# Substitutions in a minibinder against a bacterial MSMEG_0570 family protein

Target sequence: MPEMCFQIRWPDGQEENCYSPSLVIGDFLTPGQQYPVRDFVARCEQALTEASSRVQQKYGYFCSSAMDQLGRIQERAGHFETDPDGSVAVEAFKPGRR

Starting binder sequence: SFRRLLRRVERKADRQVRRMSGGFGLNALKRRLSSAELKAAIRRALRQLRNDPDVRRFMREVDGDEILAADLIRNPVMAQ

Predicted complex (target, then binder):
């Protein structure tokens, strides 16, 4: 199963379906858990960078969508920087359209 | 080889987006569309080509990941 979507809920209750081109996100996040926003961003940076690296190793091309997803996460997380109690809930992993 | 398959699929996608956009190929669309809009156009073109043998093989190579497929077609530079 090559790609994974991870469904999250931000501290303000808004949900987002996030893309990863690799199952490696499961090594960094666990469905049913919550993470402080900064910890969530750090985990996503590691996971999506590794996912992009795996795509480059396998196909020889850079995966811009993994890094675009990371950028969107980083941008949205900035809205909660002054909320020390804010957490992101990881609600589910969904396979891609298999 | 995957590299040759990708080039064939890229050429077919280019022809298909020209049909869908009134004559603009991938390079012209890069100048006119955001990255996200261009990738969406490529995904639509691949869906129109879903029965093409090269496109079918290409989609198997990327395990059905349409987002990755569009990334690979849009990306002008191979790492190696």
């Amino acid at each position: 199963m090559p790609e994974m979507c991870f469904q999250i809920r931000w501290p303000d209750g808004q949900e987002e379906n996030c893309y990863s081109p690799s199952l490696v996100i499961g090594d960094f996040l666990t469905p049913g858990q919550q993470y402080p926003v900064r910890d969530f961003v750090a985990r996503c940076e590691q996971a999506l960078t590794e996912a992009s690296s795996r795509v480059q190793q396998k196909y020889g091309y850079f995966c811009s969508s993994a890094m675009d997803q990371l950028g969107r996460i980083q941008e949205r997380a900035g809205h909660f920087e002054t909320d020390p109690d804010g957490s992101v809930a990881v609600e589910a992993f969904k396979p891609g359209r298999r | 080889s995957f590299r040759r398959l990708l080039r064939r699929v890229e050429r077919k996608a280019d022809r298909q987006v020209r049909r869908m956009s009134g004559g603009f190929g991938l390079n012209a669309l890069k100048r006119r569309l955001s990255s996200a809009e261009l990738k969406a156009a490529i995904r639509r073109a691949l869906r129109q080509l879903r029965n093409d043998p090269d496109v079918r093989r290409f989609m198997r190579e990327v395990d059905g990941d349409e987002i990755l497929a569009a990334d690979l077609i849009r990306n002008p530079v191979m790492a190696q």

All structures and binding effects described here were computed, not observed in experiments.

## F2→Y and V62→T

The first candidate, F2→Y with V62→T, was predicted to hurt binding, so the starting binder remained the working design. Binder F2 in helix 1 and V62 in helix 4 had both rested against target Y59. Each substitution introduced a hydroxyl into that nonpolar contact, a possible burial cost, but the candidate could not be placed reliably on the target.

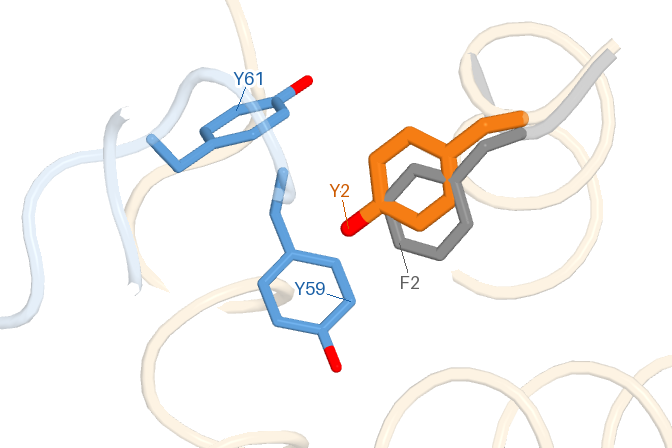
F2→Y overlaid on the earlier pose near target Y59 and Y61, with the old side chain gray, the new one orange and target residues blue. These views use one predicted model apiece and draw its polar contacts as dashes; the discussion ignores those that don't recur across predictions.

## D71→T and L72→T

With D71→T and L72→T, modelled binding moved downward, and the pair was dropped. In binder helix 5, D71 had hydrogen-bonded to target S64 and S65, while L72 lay against target Y61. No dependable pose emerged. Threonine offers neither a carboxylate nor leucine's reach, and it suits helices poorly.

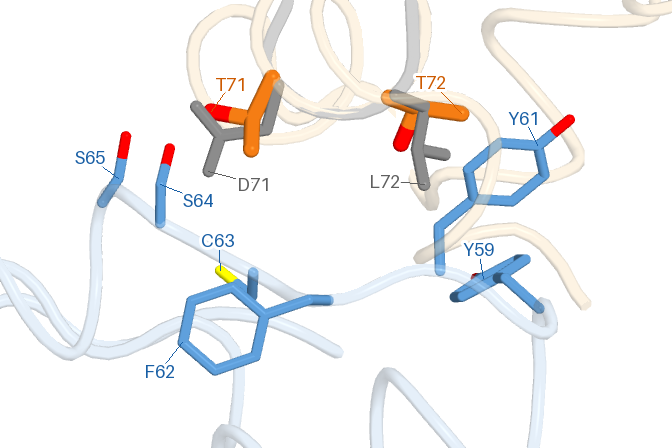
D71→T and L72→T overlaid on the earlier pose near target Y61, S64 and S65.

## L68→I and M78→L

The L68→I, M78→L candidate was expected to bind less strongly than the working design and was set aside. Both positions lay in binder helix 5, where L68 nestled among target V55, Y59 and C63, and M78 had no consistent partner. Isoleucine branches closer to the backbone and may have fitted poorly, although the uncertain pose left this unresolved.

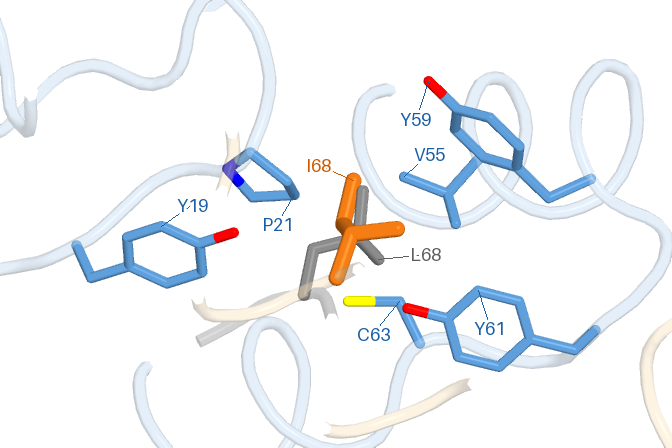
L68→I with target V55, Y59 and C63.

## L72→M and R74→W

L72→M with R74→W greatly strengthened the predicted interaction, and this candidate became the working design. In binder helix 5, M72 kept the contact with target Y61 and also reached target Y59. R74 had only grazed target S64, whereas W74 packed against it. A flexible nonpolar chain and a broad indole ring plausibly buried more surface, though their contributions could not be separated.

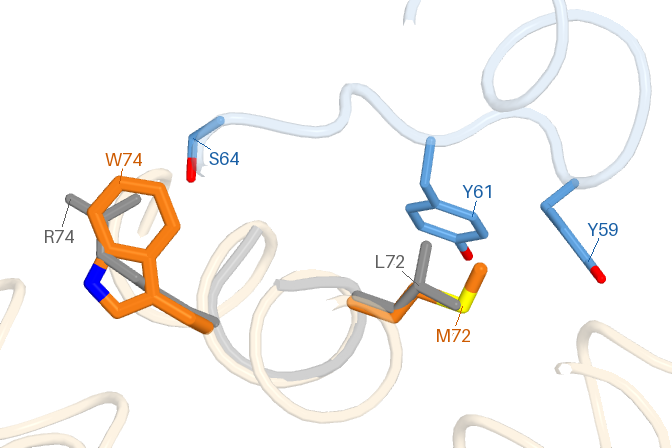
L72→M and R74→W with target Y59, Y61 and S64.

## A36→S and N75→Q

Combining A36→S with N75→Q reduced predicted binding, and the pair was not kept. Binder position 36, in helix 3, had no stable target contact as either residue. In helix 5, Q75 retained asparagine's hydrogen bond to the backbone of target F62, and binder D71 gained packing against target S64. These contacts did not explain the decline.

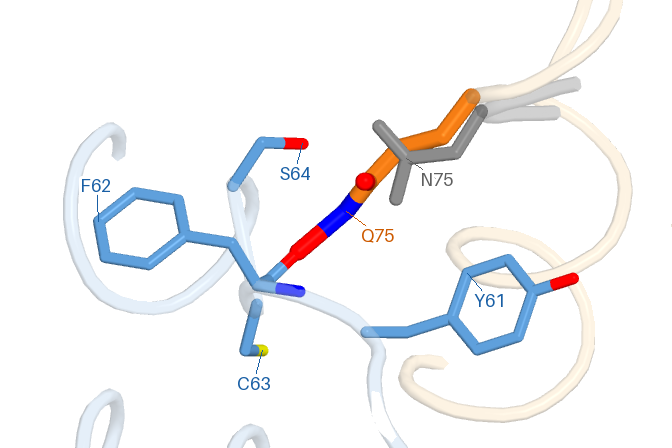
N75→Q with target Y61, F62 and S64.

## F2→I and M72→Y

F2→I with M72→Y seemed, in the prediction, to hurt binding badly and was discarded. Binder F2 had touched target Y59, and M72 had bridged target Y59 and Y61. The candidate's placement was unreliable. Removing a ring at position 2 or adding a rigid one at 72 could have spoiled the fit around these tyrosines.

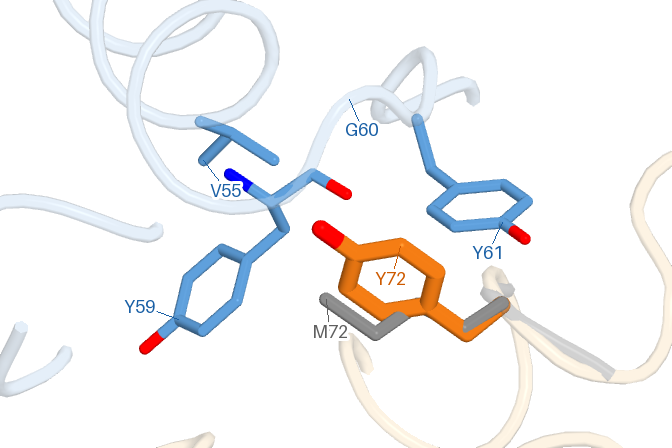
M72→Y overlaid on the earlier pose near target Y59 and Y61.

## F2→M and D71→I

After F2→M and D71→I, computed binding fell sharply, leaving the working design unchanged. Binder D71 had hydrogen-bonded to both the backbone and side chains of target S64 and S65, which isoleucine's side chain cannot do. Methionine also lacked the flat face that F2 offered target Y59. Either could have mattered, and no convincing pose was found.

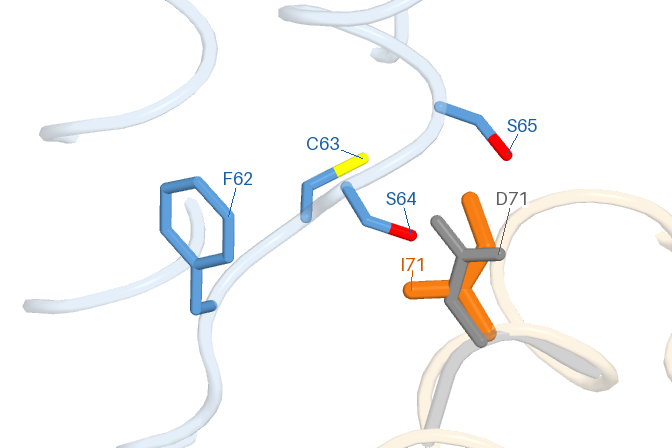
D71→I overlaid on the earlier pose near target S64 and S65.

## E61→M and D63→T

The E61→M, D63→T candidate was predicted to bind far less strongly and was dropped. E61, in binder helix 4, had made a backbone hydrogen bond with target Y59. D63, in the following loop, had bonded to the backbone of target M1 and touched target M1 and P2. Losing aspartate may have loosened that hold on the start of the target chain, but the complex was too uncertain to tell.

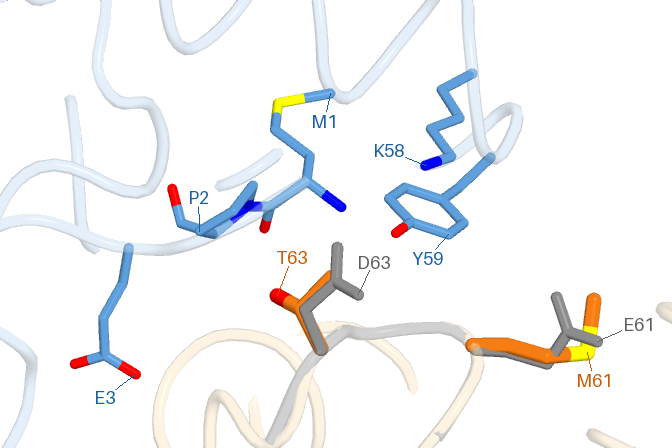
E61→M and D63→T overlaid on the earlier pose near target M1, P2 and Y59.

## D65→E and D71→E

D65→E with D71→E greatly weakened the modelled interaction and was not carried forward. Binder loop residue D65 had hydrogen-bonded to target Y19 and packed against it and target E3, despite sharing the latter's charge. Binder D71 had held the target serines. Both substitutions preserved charge, yet the pose became doubtful, suggesting that side-chain length mattered at one or both sites.

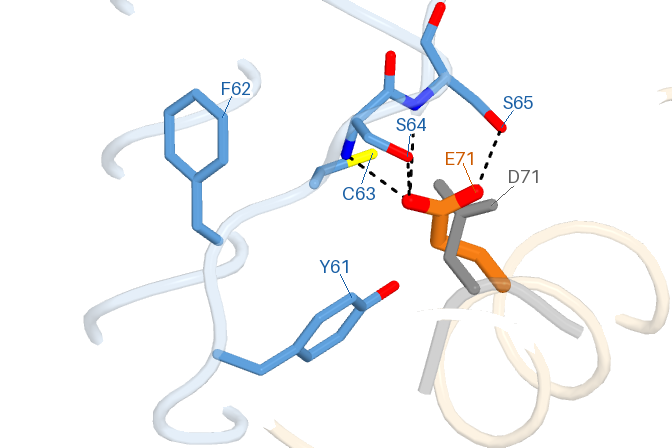
D71→E with target C63, S64 and S65.

## V62→T and W74→Y

V62→T with W74→Y reduced expected binding, so the working design stood. Binder T62 only brushed target Y59, and Y74 only skimmed target S64, where valine and tryptophan had each packed properly. A more polar side chain at one site and a smaller ring at the other thus thinned the interface, a likely reason for the decline.

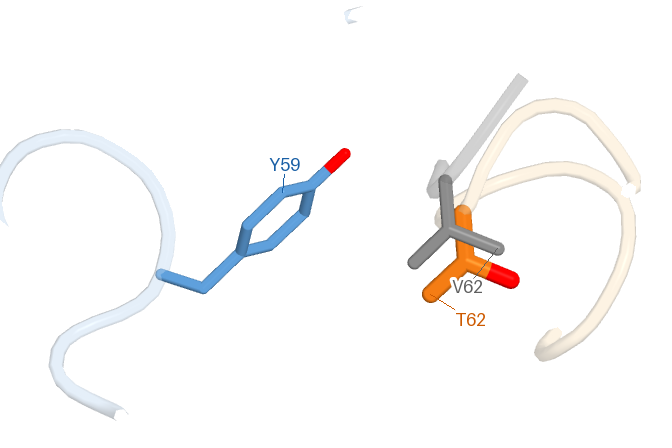
V62→T with target Y59.

## V62→T and I67→H

Pairing V62→T with I67→H was predicted to harm binding severely, and the candidate was discarded. Binder V62 had lain against target Y59, and I67, in helix 5, against target Y19. No trustworthy pose remained. Both substitutions put polar atoms where hydrocarbon had met an aromatic ring, which may have made burial less favorable.

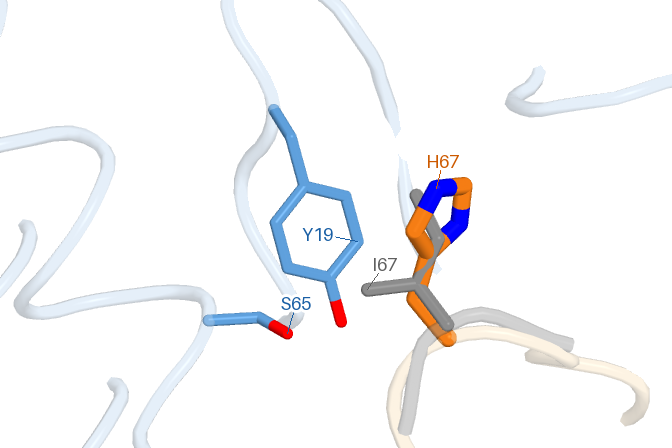
I67→H with target Y19 and S65.

## E66→H and D71→V

With E66→H and D71→V, modelled binding moved steeply downward, and neither was kept. E66, in binder helix 5, had made only glancing contact with target E3 in the working design. Valine at 71 removed the carboxylate that had served target S64 and S65. That looked the likelier cause, though the paired change and unresolved pose prevented a firm assignment.

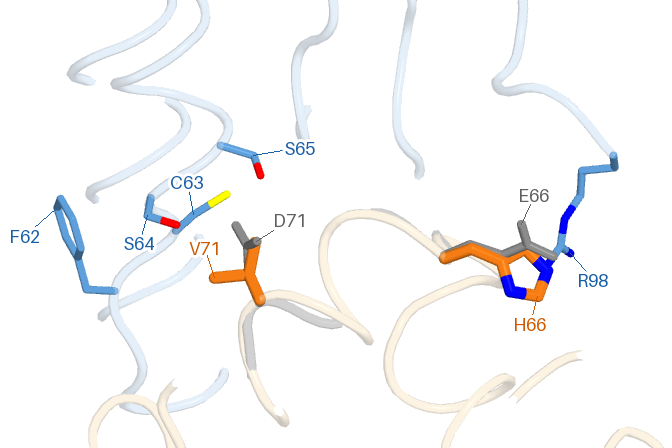
E66→H and D71→V overlaid on the earlier pose near target S64, S65 and R98.

## D63→E and I67→M

The D63→E, I67→M candidate was computed to bind less strongly than the working design and was set aside. Binder E63 formed a salt bridge with target K58 but gave up aspartate's contacts with target M1 and P2. Binder M67 still met target Y19 and additionally reached target S65. The new contacts apparently did not compensate for those lost or for the added flexibility.

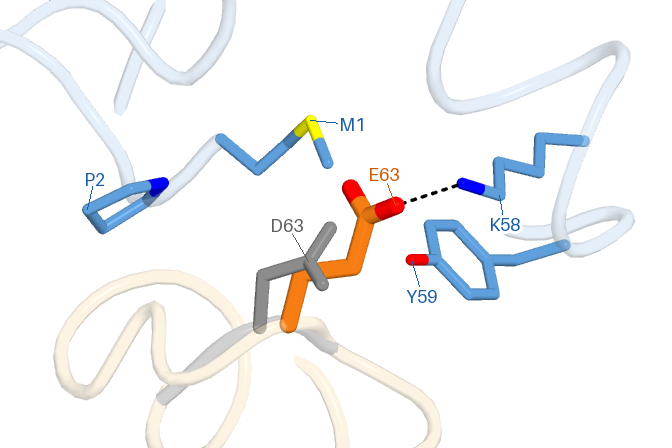
D63→E with target M1, P2 and K58.

## M72→L and N75→Q

M72→L with N75→Q strengthened the predicted interaction, giving a new working design. Restored binder L72 touched both target Y59 and Y61, as methionine had. Q75 kept the hydrogen bond to the backbone of target F62 and added packing against target Y61 and F62, while binder L68 lost contact with target C63.

Glutamine's extra length may have helped here, but it had accompanied a decline alongside A36→S and M72, so any benefit could depend on its neighbors.

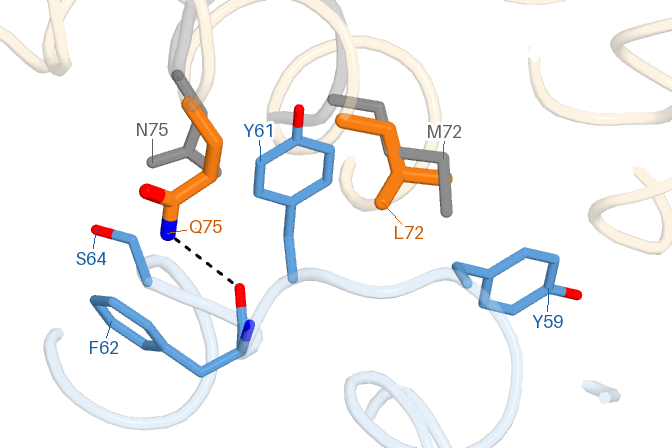
M72→L and N75→Q with target Y59, Y61 and F62.

## I67→S and W74→T

I67→S with W74→T greatly reduced predicted binding and was rejected. Binder S67 still touched target Y19, though with a much smaller side chain, and T74 had no lasting contact where tryptophan had covered target S64. Binder D71 gained a hydrogen bond to that serine, apparently too little to offset the lost nonpolar bulk.

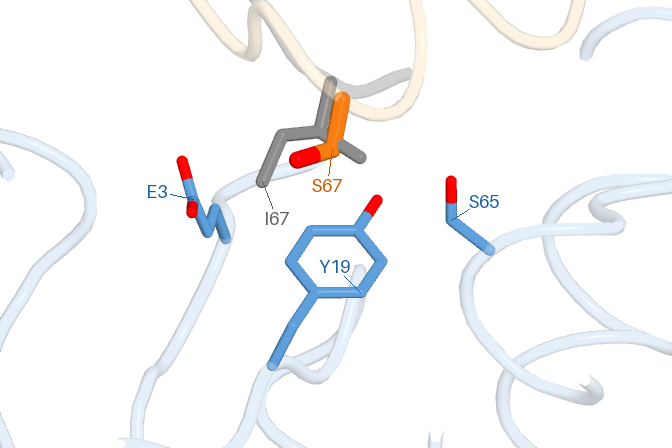
I67→S with target E3, Y19 and S65.

## V62→S and D63→K

V62→S with D63→K seemed very damaging to modelled binding, and the working design was retained. Serine offered less nonpolar surface to target Y59 than binder V62 had. Lysine reversed the charge where binder D63 had bonded to the backbone of target M1, and its side chain cannot accept a hydrogen bond when protonated. Without a credible pose, both explanations remained tentative.

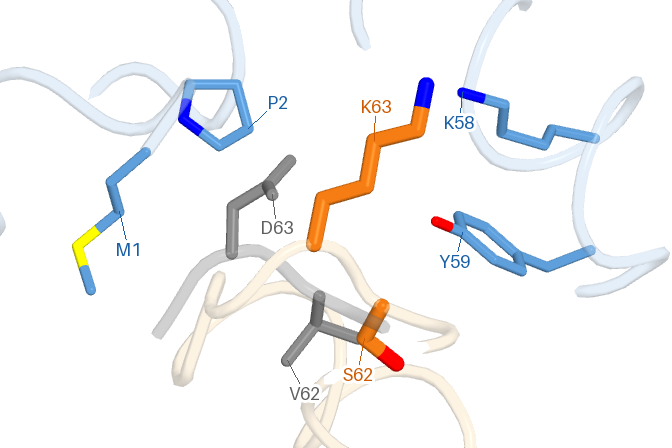
V62→S and D63→K overlaid on the earlier pose near target M1, K58 and Y59.

## N51→G and P76→V

After N51→G and P76→V, computed binding moved upward, and this candidate became the working design. Binder loop position 51 had no persistent target contact before or after. In helix 5, V76 packed against target Y61 as proline had, and binder D71 gained contact with target C63. Valine restores a backbone NH and may have regularized the helix, while glycine may have eased the loop, but neither was tested alone.

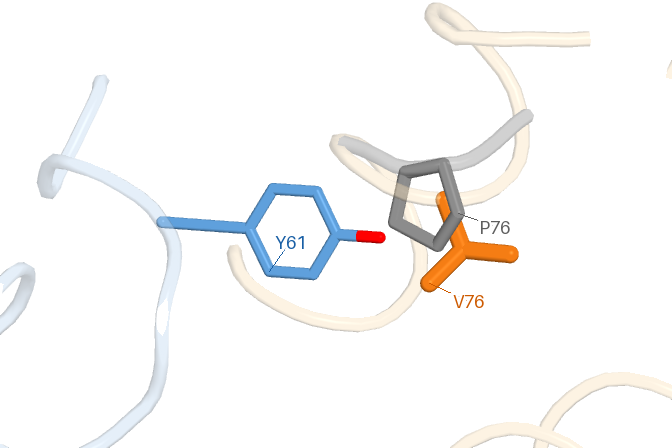
P76→V with target Y61.

## S21→Y and A41→V

The S21→Y, A41→V candidate was predicted to bind less strongly and was not adopted. Neither binder position, in helices 1 and 3 respectively, engaged the target consistently before or after substitution. The contacts gave no explanation, although the bulkier side chains might have disturbed the binder's own fold.

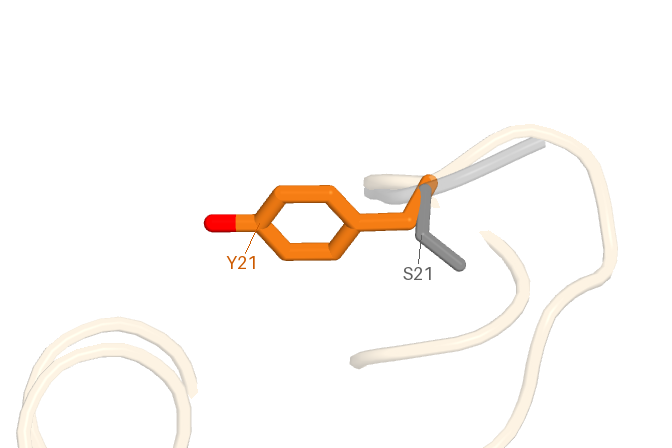
S21→Y, with no target residue close enough to be drawn.

## The resulting design

The best design overall carried N51→G, R74→W, N75→Q and P76→V, with position 72 back at leucine. It was predicted to bind far better than the starting binder, and its interface was modelled with confidence.

Final binder sequence: SFRRLLRRVERKADRQVRRMSGGFGLNALKRRLSSAELKAAIRRALRQLRGDPDVRRFMREVDGDEILAADLIWQVVMAQ

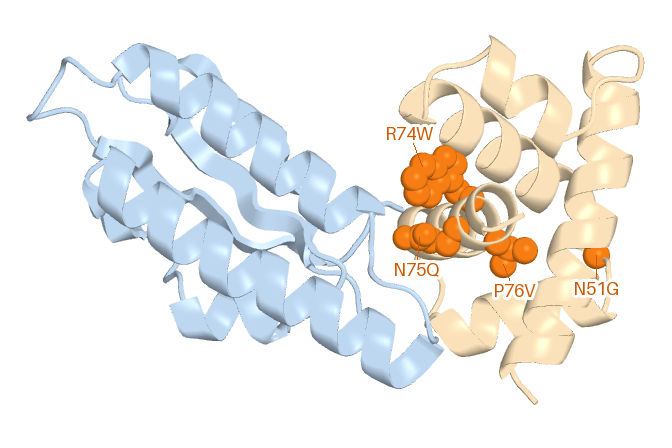
The final complex, with the target pale blue, the binder pale orange and side chains that differ from the start as orange spheres.

## What the predictions favor for this target

The predictions favored nonpolar cover for the target's tyrosines. Binder F2, V62, L68 and L72 met target Y59, binder L6, L72 and V76 met target Y61, and binder I67 met target Y19. Target S64 appeared to suit a broad ring at binder position 74, where tryptophan featured in the largest gain.

The favored polar contacts used short aspartates: binder D71 at target S64 and S65, D63 at the backbone of target M1, and D65 at target Y19. An amide at binder position 75 bonded to the backbone of target F62, with glutamine in the best design. Binder K39, never varied, added hydrogen bonds to the serines and a salt bridge to target D68.

The predictions argued against replacing those aspartates, even with glutamate, putting polar residues at binder positions 62 or 67, shrinking W74, or exchanging F2 or L68 for similar side chains. Because substitutions always came in pairs, these are patterns across candidates, best supported where several were tried, as at binder V62 and D71.